Researcher: The site to be covered mixes acidic and basic side chains with nonpolar groups and exposed backbone, spread over strands and loops. A helical binder has to suit them all at once. The target is large ribosomal subunit protein uL24 from Bdellovibrionota, and the design is a 90-residue minibinder.

Target sequence: MQKIKVNDEVVVIAGKDKGKTGKVQRLNLKKSTLVVEGVNLARKALKPSQENPAGGFADMEKPIHLSNVAVVSPKTKKATRVRFEEKDGKQVRVAVACGSVLK

Starting binder: SDEEEEARLLQRIATTRRMIRRARQYIAGLQRMMRRIRNDPRRRNSPRGRRKYRKLQEQLQEQQQKLQTLQQREQRYLRELREVRRRMAQ

The predicted pose of the binder on its target:
Amino acid sequence: MQKIKVNDEVVVIAGKDKGKTGKVQRLNLKKSTLVVEGVNLARKALKPSQENPAGGFADMEKPIHLSNVAVVSPKTKKATRVRFEEKDGKQVRVAVACGSVLK
Amino acid sequence: SDEEEEARLLQRIATTRRMIRRARQYIAGLQRMMRRIRNDPRRRNSPRGRRKYRKLQEQLQEQQQKLQTLQQREQRYLRELREVRRRMAQ
């Protein structure tokens, strides 16, 4: 079971985007990466050409490594560790900082 | 604090709006390239021109979907901002 899920709020804890928060859009468990709203923005260029001399740019959120983020506790709004607990025969995620069940 | 959350949401909205503007410009660029092919009989009627047109059409569909996702993201942040401001007014 993964500690981080799609739609979690996370905070970047290392790198150029340190301190930014955002919602998880996608996970790639094979590469241990995720895509976070508003984080690691890059520009995809439409090169100037005879057909389109002005060119253009679009933004894209590039993947970041799971080790560079932490889950944000919904109660404290700060980074938290996540642990698993069994409740009613099911595993649930718990924010260590506040004891709240995540999702 | 609610003030910190408001500031964060305002920054997210501003960033999302910039991404929307750039996506619209990119889409316009793809549409211009497609019009150039459509308006040139040699390209419009050639297999190479048709392949390029189809590739541009696929890219356009992808970017239109991304634009829709960004617009939904903007609306979500706007709803959250209204909620925060409602709490601050109480």

How do they fit together?

Modeller: All structures and mutation effects here are inferred from computed predictions, not measured. Binder helix 1 runs from the target's Glu9 and Thr21, past Leu46 and Phe57, to the loop carrying Glu51 and Asn52. Helix 2 also reaches that loop, while helix 3 faces the target's Lys23, Glu37 and Glu61.

Researcher: What does Y77R, in helix 3, do?

Modeller: Computed binding goes down sharply. The binder's Tyr77 hydrogen-bonds to target Glu37, and arginine makes a salt bridge there instead. Binder Arg73 and Arg76 already pair with that glutamate, so more positive charge may crowd the spot. The mutation is dropped.

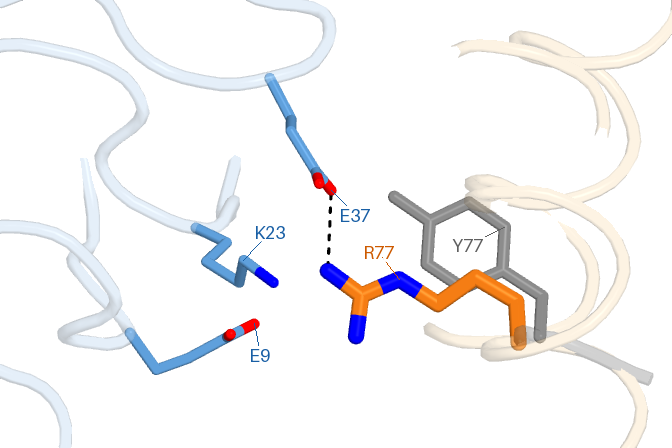
Y77R, with the old side chain in gray, the new one in orange, and target Glu9, Lys23 and Glu37 in blue. These views use one predicted model apiece and draw its polar contacts as dashes; the text follows the consensus of the predictions, so the two can differ.

Researcher: How about R18L, R32Y and M33T in helix 1, with K52Y in helix 3?

Modeller: This mutant is predicted to weaken binding. Binder position 32 trades a hydrogen bond to target Asn52 for packing on Pro53. The new Thr33 hydrogen-bonds to target Asn52 but lacks methionine's contact with Leu46, which binder Leu30 also loses. Tyrosine at 52 gives up the salt bridge to target Glu51, and position 18 has no lasting contact either way. Uncovering Leu46 may contribute, though the mutations cannot be judged separately.

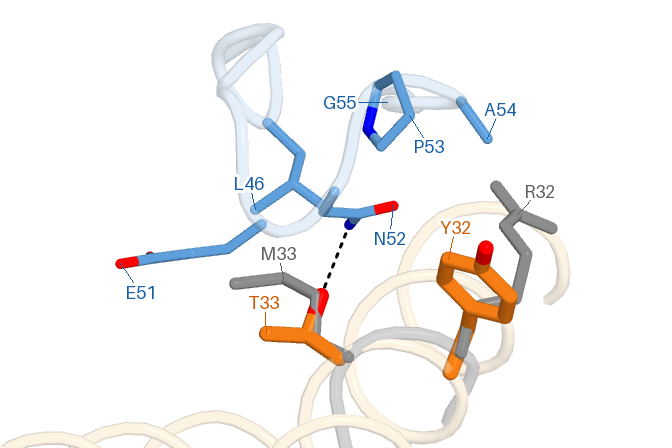
M33T and R32Y beside target Leu46, Glu51, Asn52 and Pro53.

Researcher: And R18Y in helix 1 with R76D in helix 3?

Modeller: The pair is predicted to be very damaging, and the binder cannot be placed reliably. Its Arg18 has no steady partner, whereas its Arg76 lies against target Lys23 and pairs with Glu37. Aspartate would set acid beside acid, which makes R76D the likelier cause.

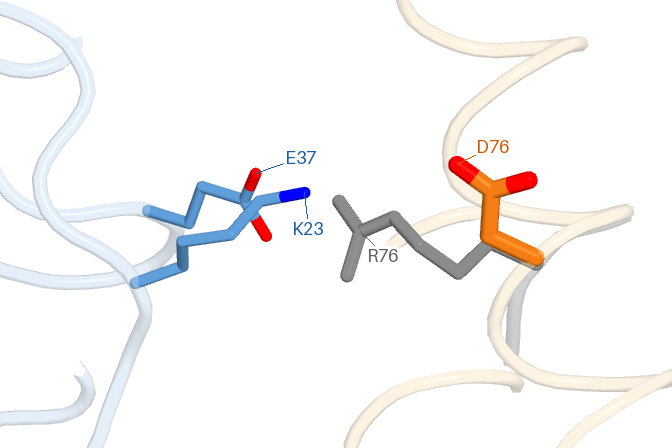
R76D with target Lys23 and Glu37.

Researcher: What about G29V and R32L, both in helix 1?

Modeller: Computed binding goes down. Binder Gly29 only grazes target Leu46 and Asn52. Valine rests against Asn52, while leucine at 32 cannot supply arginine's hydrogen bond to it. Binder Leu30 and Met33 both leave target Leu46, and binder Arg12 loses its bond to the backbone of target Thr21. The added bulk at 29 may prop the helix away from the surface.

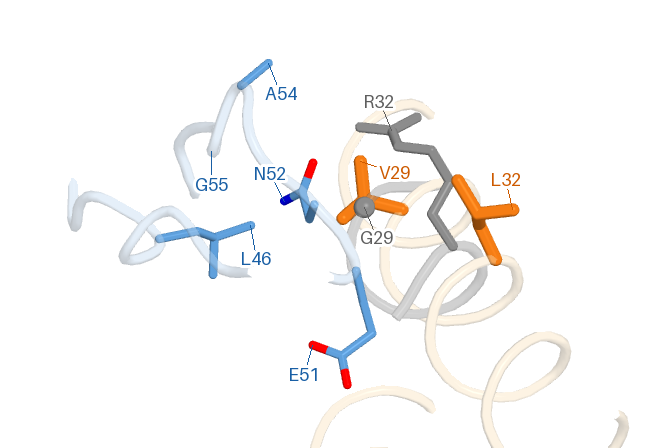
G29V and R32L near target Leu46, Glu51 and Asn52.

Researcher: What happens with Y26R, R32K, R43K and R73E, spread across the three helices?

Modeller: The modelled interaction gets much weaker, with no dependable bound arrangement. In the starting binder, Tyr26 rests on target Leu46, Phe57 and Ala58, Arg32 hydrogen-bonds to target Asn52, and Arg43 pairs with target Glu51. The lysines preserve charge, so suspicion falls more on losing the aromatic ring and on reversing the charge at 73, which faces target Glu37 and Glu61.

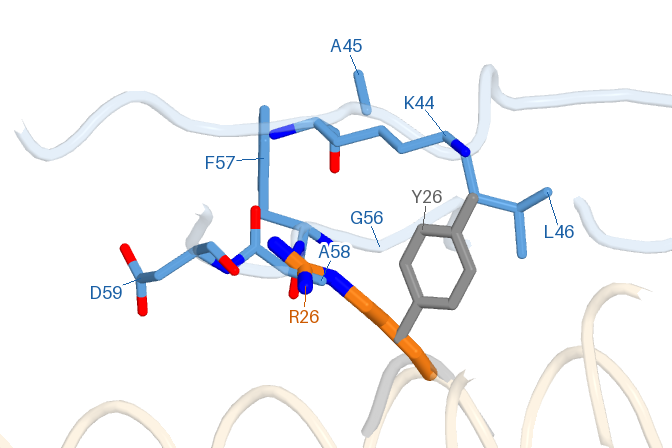
Y26R, overlaid on the earlier design's pose, with target Leu46, Phe57 and Ala58.

Researcher: How do R8F and R12Y in helix 1 fare alongside K52R and K66Y in helix 3?

Modeller: They are predicted to be tolerated, with about no net change. Binder position 8, hardly in contact before, now lies against target Glu9, Thr21 and Lys77. Tyrosine at 12 replaces the salt bridge to target Glu9 with a hydrogen bond and still bonds to Thr21. Arginine at 52 keeps the pairing with target Glu51, but tyrosine at 66 loses the bond to the backbone of target Asp59. Gains and losses may cancel, and the starting binder remains the best design so far.

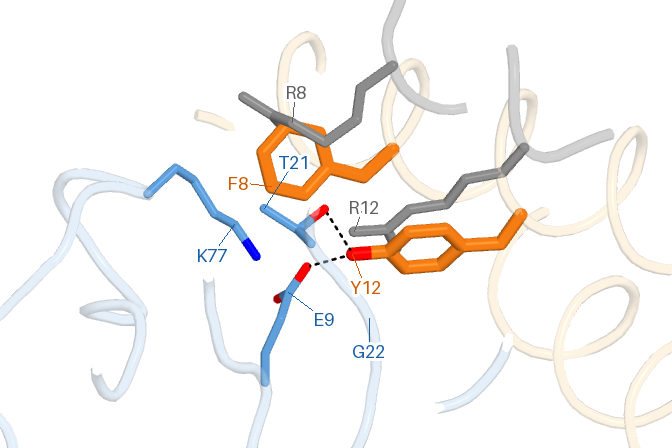
R12Y and R8F with target Glu9, Thr21, Gly22 and Lys77.

Researcher: What comes of Y26R with G29L?

Modeller: They are predicted to weaken binding greatly. Arginine at 26 touches target Phe57 and bonds to the backbone of Gly56, but lacks tyrosine's contacts with Leu46 and Ala58. Leucine at 29 reaches target Ala54. The binder shifts, taking its Leu30 and Met33 off target Leu46 and breaking its Arg32 hydrogen bond. Either mutation could be unseating this stretch of helix 1.

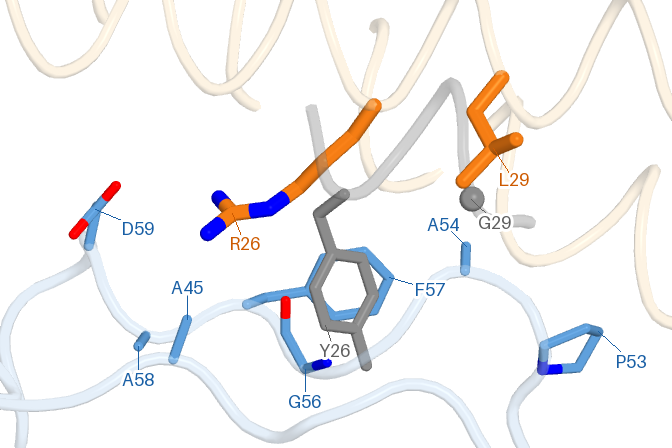
Y26R and G29L beside target Ala54, Gly56, Phe57 and Ala58.

Researcher: And R8Q, R12H, G29F and R32A, all along helix 1?

Modeller: Computed binding goes down steeply, and the mutant's placement is too uncertain to read contacts from. Histidine probably cannot reproduce binder Arg12's bonds to target Glu9 and Thr21, alanine removes the side chain that bonds to target Asn52, and phenylalanine needs far more room than glycine. Binder Arg8 has little contact to lose.

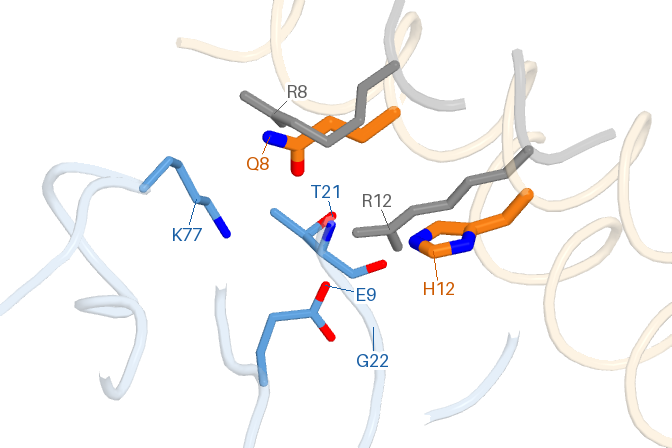
R12H and R8Q with target Glu9, Thr21 and Lys77.

Researcher: What does R36A, in helix 1, do alone?

Modeller: It is predicted to strengthen binding, and it is carried forward. Binder Arg36 lies against target Glu51 and hydrogen-bonds to the backbone of Gln50. Alanine keeps only the Glu51 contact, and binder Lys52 loses its salt bridge to that residue. The contacts don't explain the gain, though alanine's preference for helices might contribute.

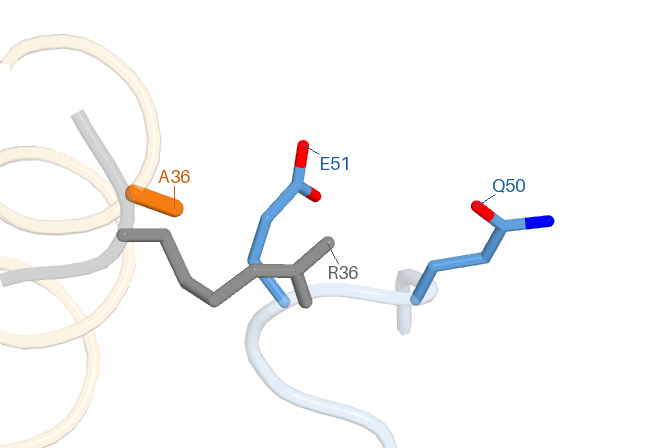
R36A next to target Gln50 and Glu51.

Researcher: How about adding R22K in the same helix?

Modeller: The modelled interaction gets weaker than with R36A alone. Both side chains form a salt bridge with target Asp59, and lysine even avoids arginine's close approach to the like charge of target Arg43. The contacts offer no clear reason for the loss, and Arg22 stays in the binder.

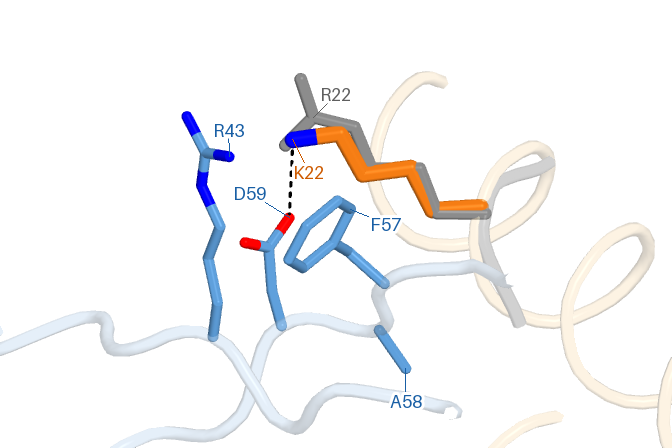
R22K with target Arg43, Phe57, Ala58 and Asp59.

Researcher: What about Y26D with M33F?

Modeller: This mutant is predicted to be damaging. Aspartate at 26 touches target Phe57 and bonds to the backbone of Ala58, but gives up Ala45 and Leu46. Position 33 moves from target Leu46 and Asn52 to Gln50 and Pro53. As the binder slides, its Leu30 also leaves Leu46, and its Arg22 loses the salt bridge to target Asp59. A short, charged side chain seems a poor cover for this nonpolar patch.

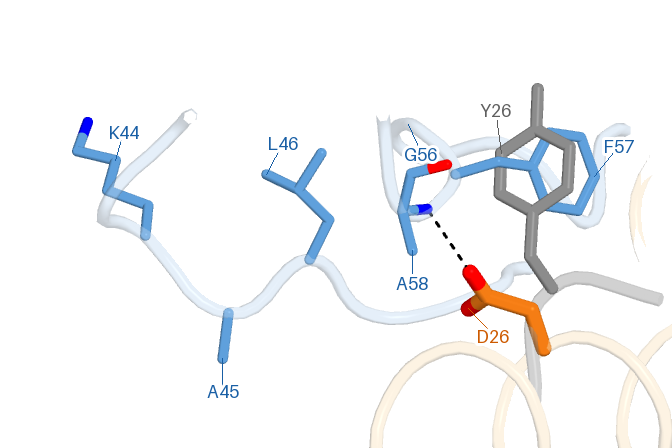
Y26D among target Ala45, Leu46, Phe57 and Ala58.

Researcher: What happens with Q63M and K66H in helix 3?

Modeller: Computed binding goes up, and both join R36A. In the best design so far, Gln63 and Lys66 only brush the target. Methionine settles against target Lys44, Ala58 and Met60, while histidine rests on Met60 and hydrogen-bonds to the backbone of Asp59. Binder Tyr26 gains a bond to the backbone of target Ala45, and binder Arg73 one to target Gln25. Fuller packing around Met60 plausibly helps, though neither mutation is tested alone.

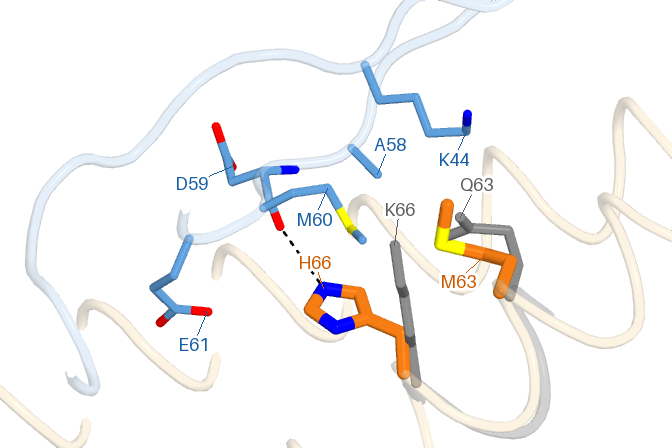
Q63M and K66H with target Lys44, Ala58, Asp59 and Met60.

Researcher: And R22G and A23S in helix 1, with M63Y and Y77Q in helix 3?

Modeller: The set is predicted to be advantageous, and all four are kept. Tyrosine at 63 covers the same target residues as methionine, and binder Glu62 now touches target Met60. However, glycine at 22 gives up the salt bridge to target Asp59, glutamine at 77 loses the bond to target Glu37, and binder Tyr26 loses its backbone bond. Position 23 stays marginal. The broader ring at 63 may outweigh these losses, but the contacts leave that open.

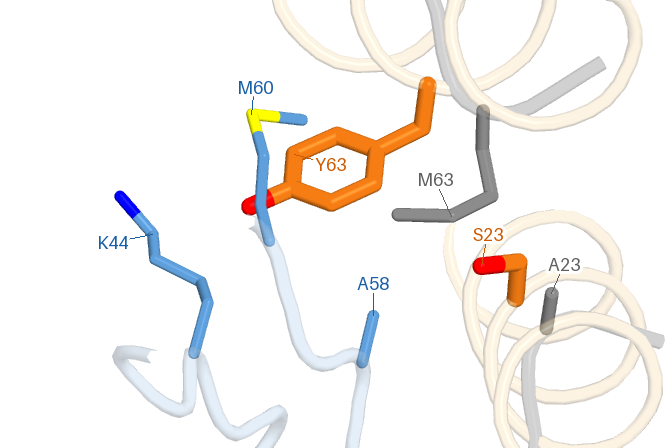
M63Y and A23S near target Lys44, Ala58 and Met60.

Researcher: How do R12T, R32E and A36K in helix 1 do with Q59R in helix 3?

Modeller: The modelled interaction gets weaker than in the best design so far. Threonine at 12 loses the bonds to target Glu9 and Thr21, and glutamate at 32 loses the one to target Asn52. Position 59, previously just skimming target Lys44, now puts a like charge beside it. Lysine at 36 adds bonds to the backbone of target Gln50 and Glu51, apparently not enough to compensate.

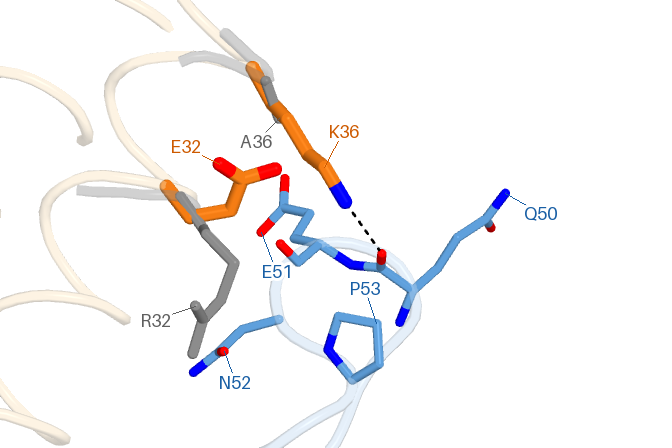
A36K and R32E with target Gln50, Glu51, Asn52 and Pro53.

Researcher: What about S23N with Y26S?

Modeller: Computed binding goes down by a large margin. Binder Tyr26 spans target Lys44, Ala45, Leu46, Phe57 and Ala58, whereas serine offers only a hydrogen bond to the backbone of Phe57. Binder Met33 also comes off target Leu46. Position 23 makes scant contact either way, so the missing ring is the likelier cause.

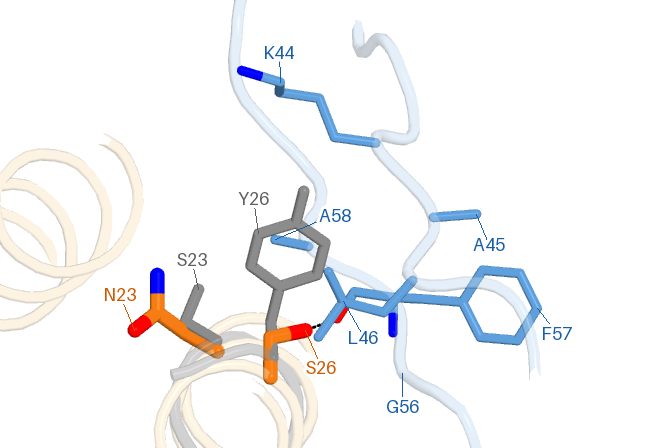
Y26S and S23N beside target Lys44, Leu46, Phe57 and Ala58.

Researcher: And Y26S with N39R, also in helix 1?

Modeller: This pair is predicted to weaken binding too, though less severely. Serine again trades the ring's packing for a bond to the backbone of target Phe57, and binder Met33 moves from target Leu46 to Asn52. Position 39 has no stable partner before or after, which again points toward Y26S. Neither pair is kept.

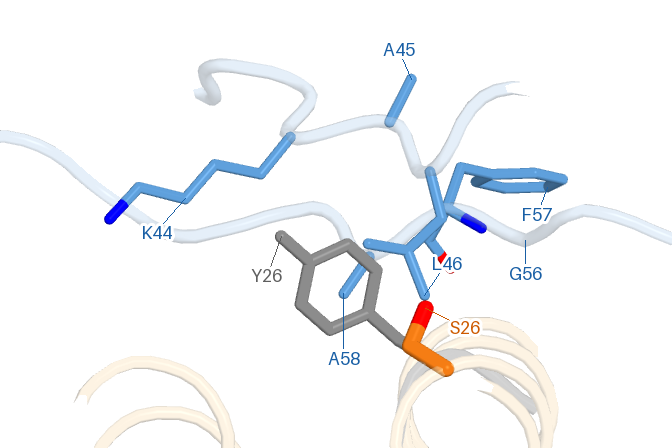
Y26S with target Ala45, Leu46, Phe57 and Ala58.

Researcher: Which design comes out best overall?

Modeller: The one carrying R22G, A23S, R36A, Q63Y, K66H and Y77Q. Its predicted binding is far stronger than the starting binder's, and its interface is modelled with confidence.

Final binder: SDEEEEARLLQRIATTRRMIRGSRQYIAGLQRMMRAIRNDPRRRNSPRGRRKYRKLQEQLQEYQQHLQTLQQREQRQLRELREVRRRMAQ

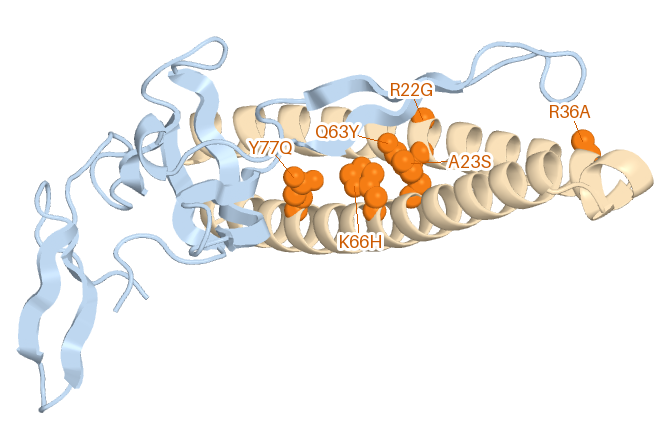
The final complex, with the target in pale blue, the binder in pale orange, and side chains that differ from the start as orange spheres.

Researcher: So what does this target want from a binder?

Modeller: The predictions favor a nonpolar centre, with binder Tyr26 spread over target Leu46, Phe57 and Ala58, and binder Leu30 and Met33 helping to cover Leu46. Beside it, they favor a large side chain such as tyrosine at 63 and histidine at 66, both against target Met60.

Around that centre, they favor binder arginines: at 12 for target Glu9 and Thr21, where tyrosine is tolerated in one combination, at 32 for Asn52, at 43 for Glu51, and at 73 and 76 for Glu37. Alanine is preferred to arginine at 36.

They disfavor replacing the ring at 26 with a small or charged side chain, adding bulk at 29, placing acids at 73 or 76, and putting another arginine at 77. Most of these preferences are inferred from combined mutations. The single mutations at 36 and 77 show that an extra hydrogen bond or salt bridge need not mean stronger predicted binding.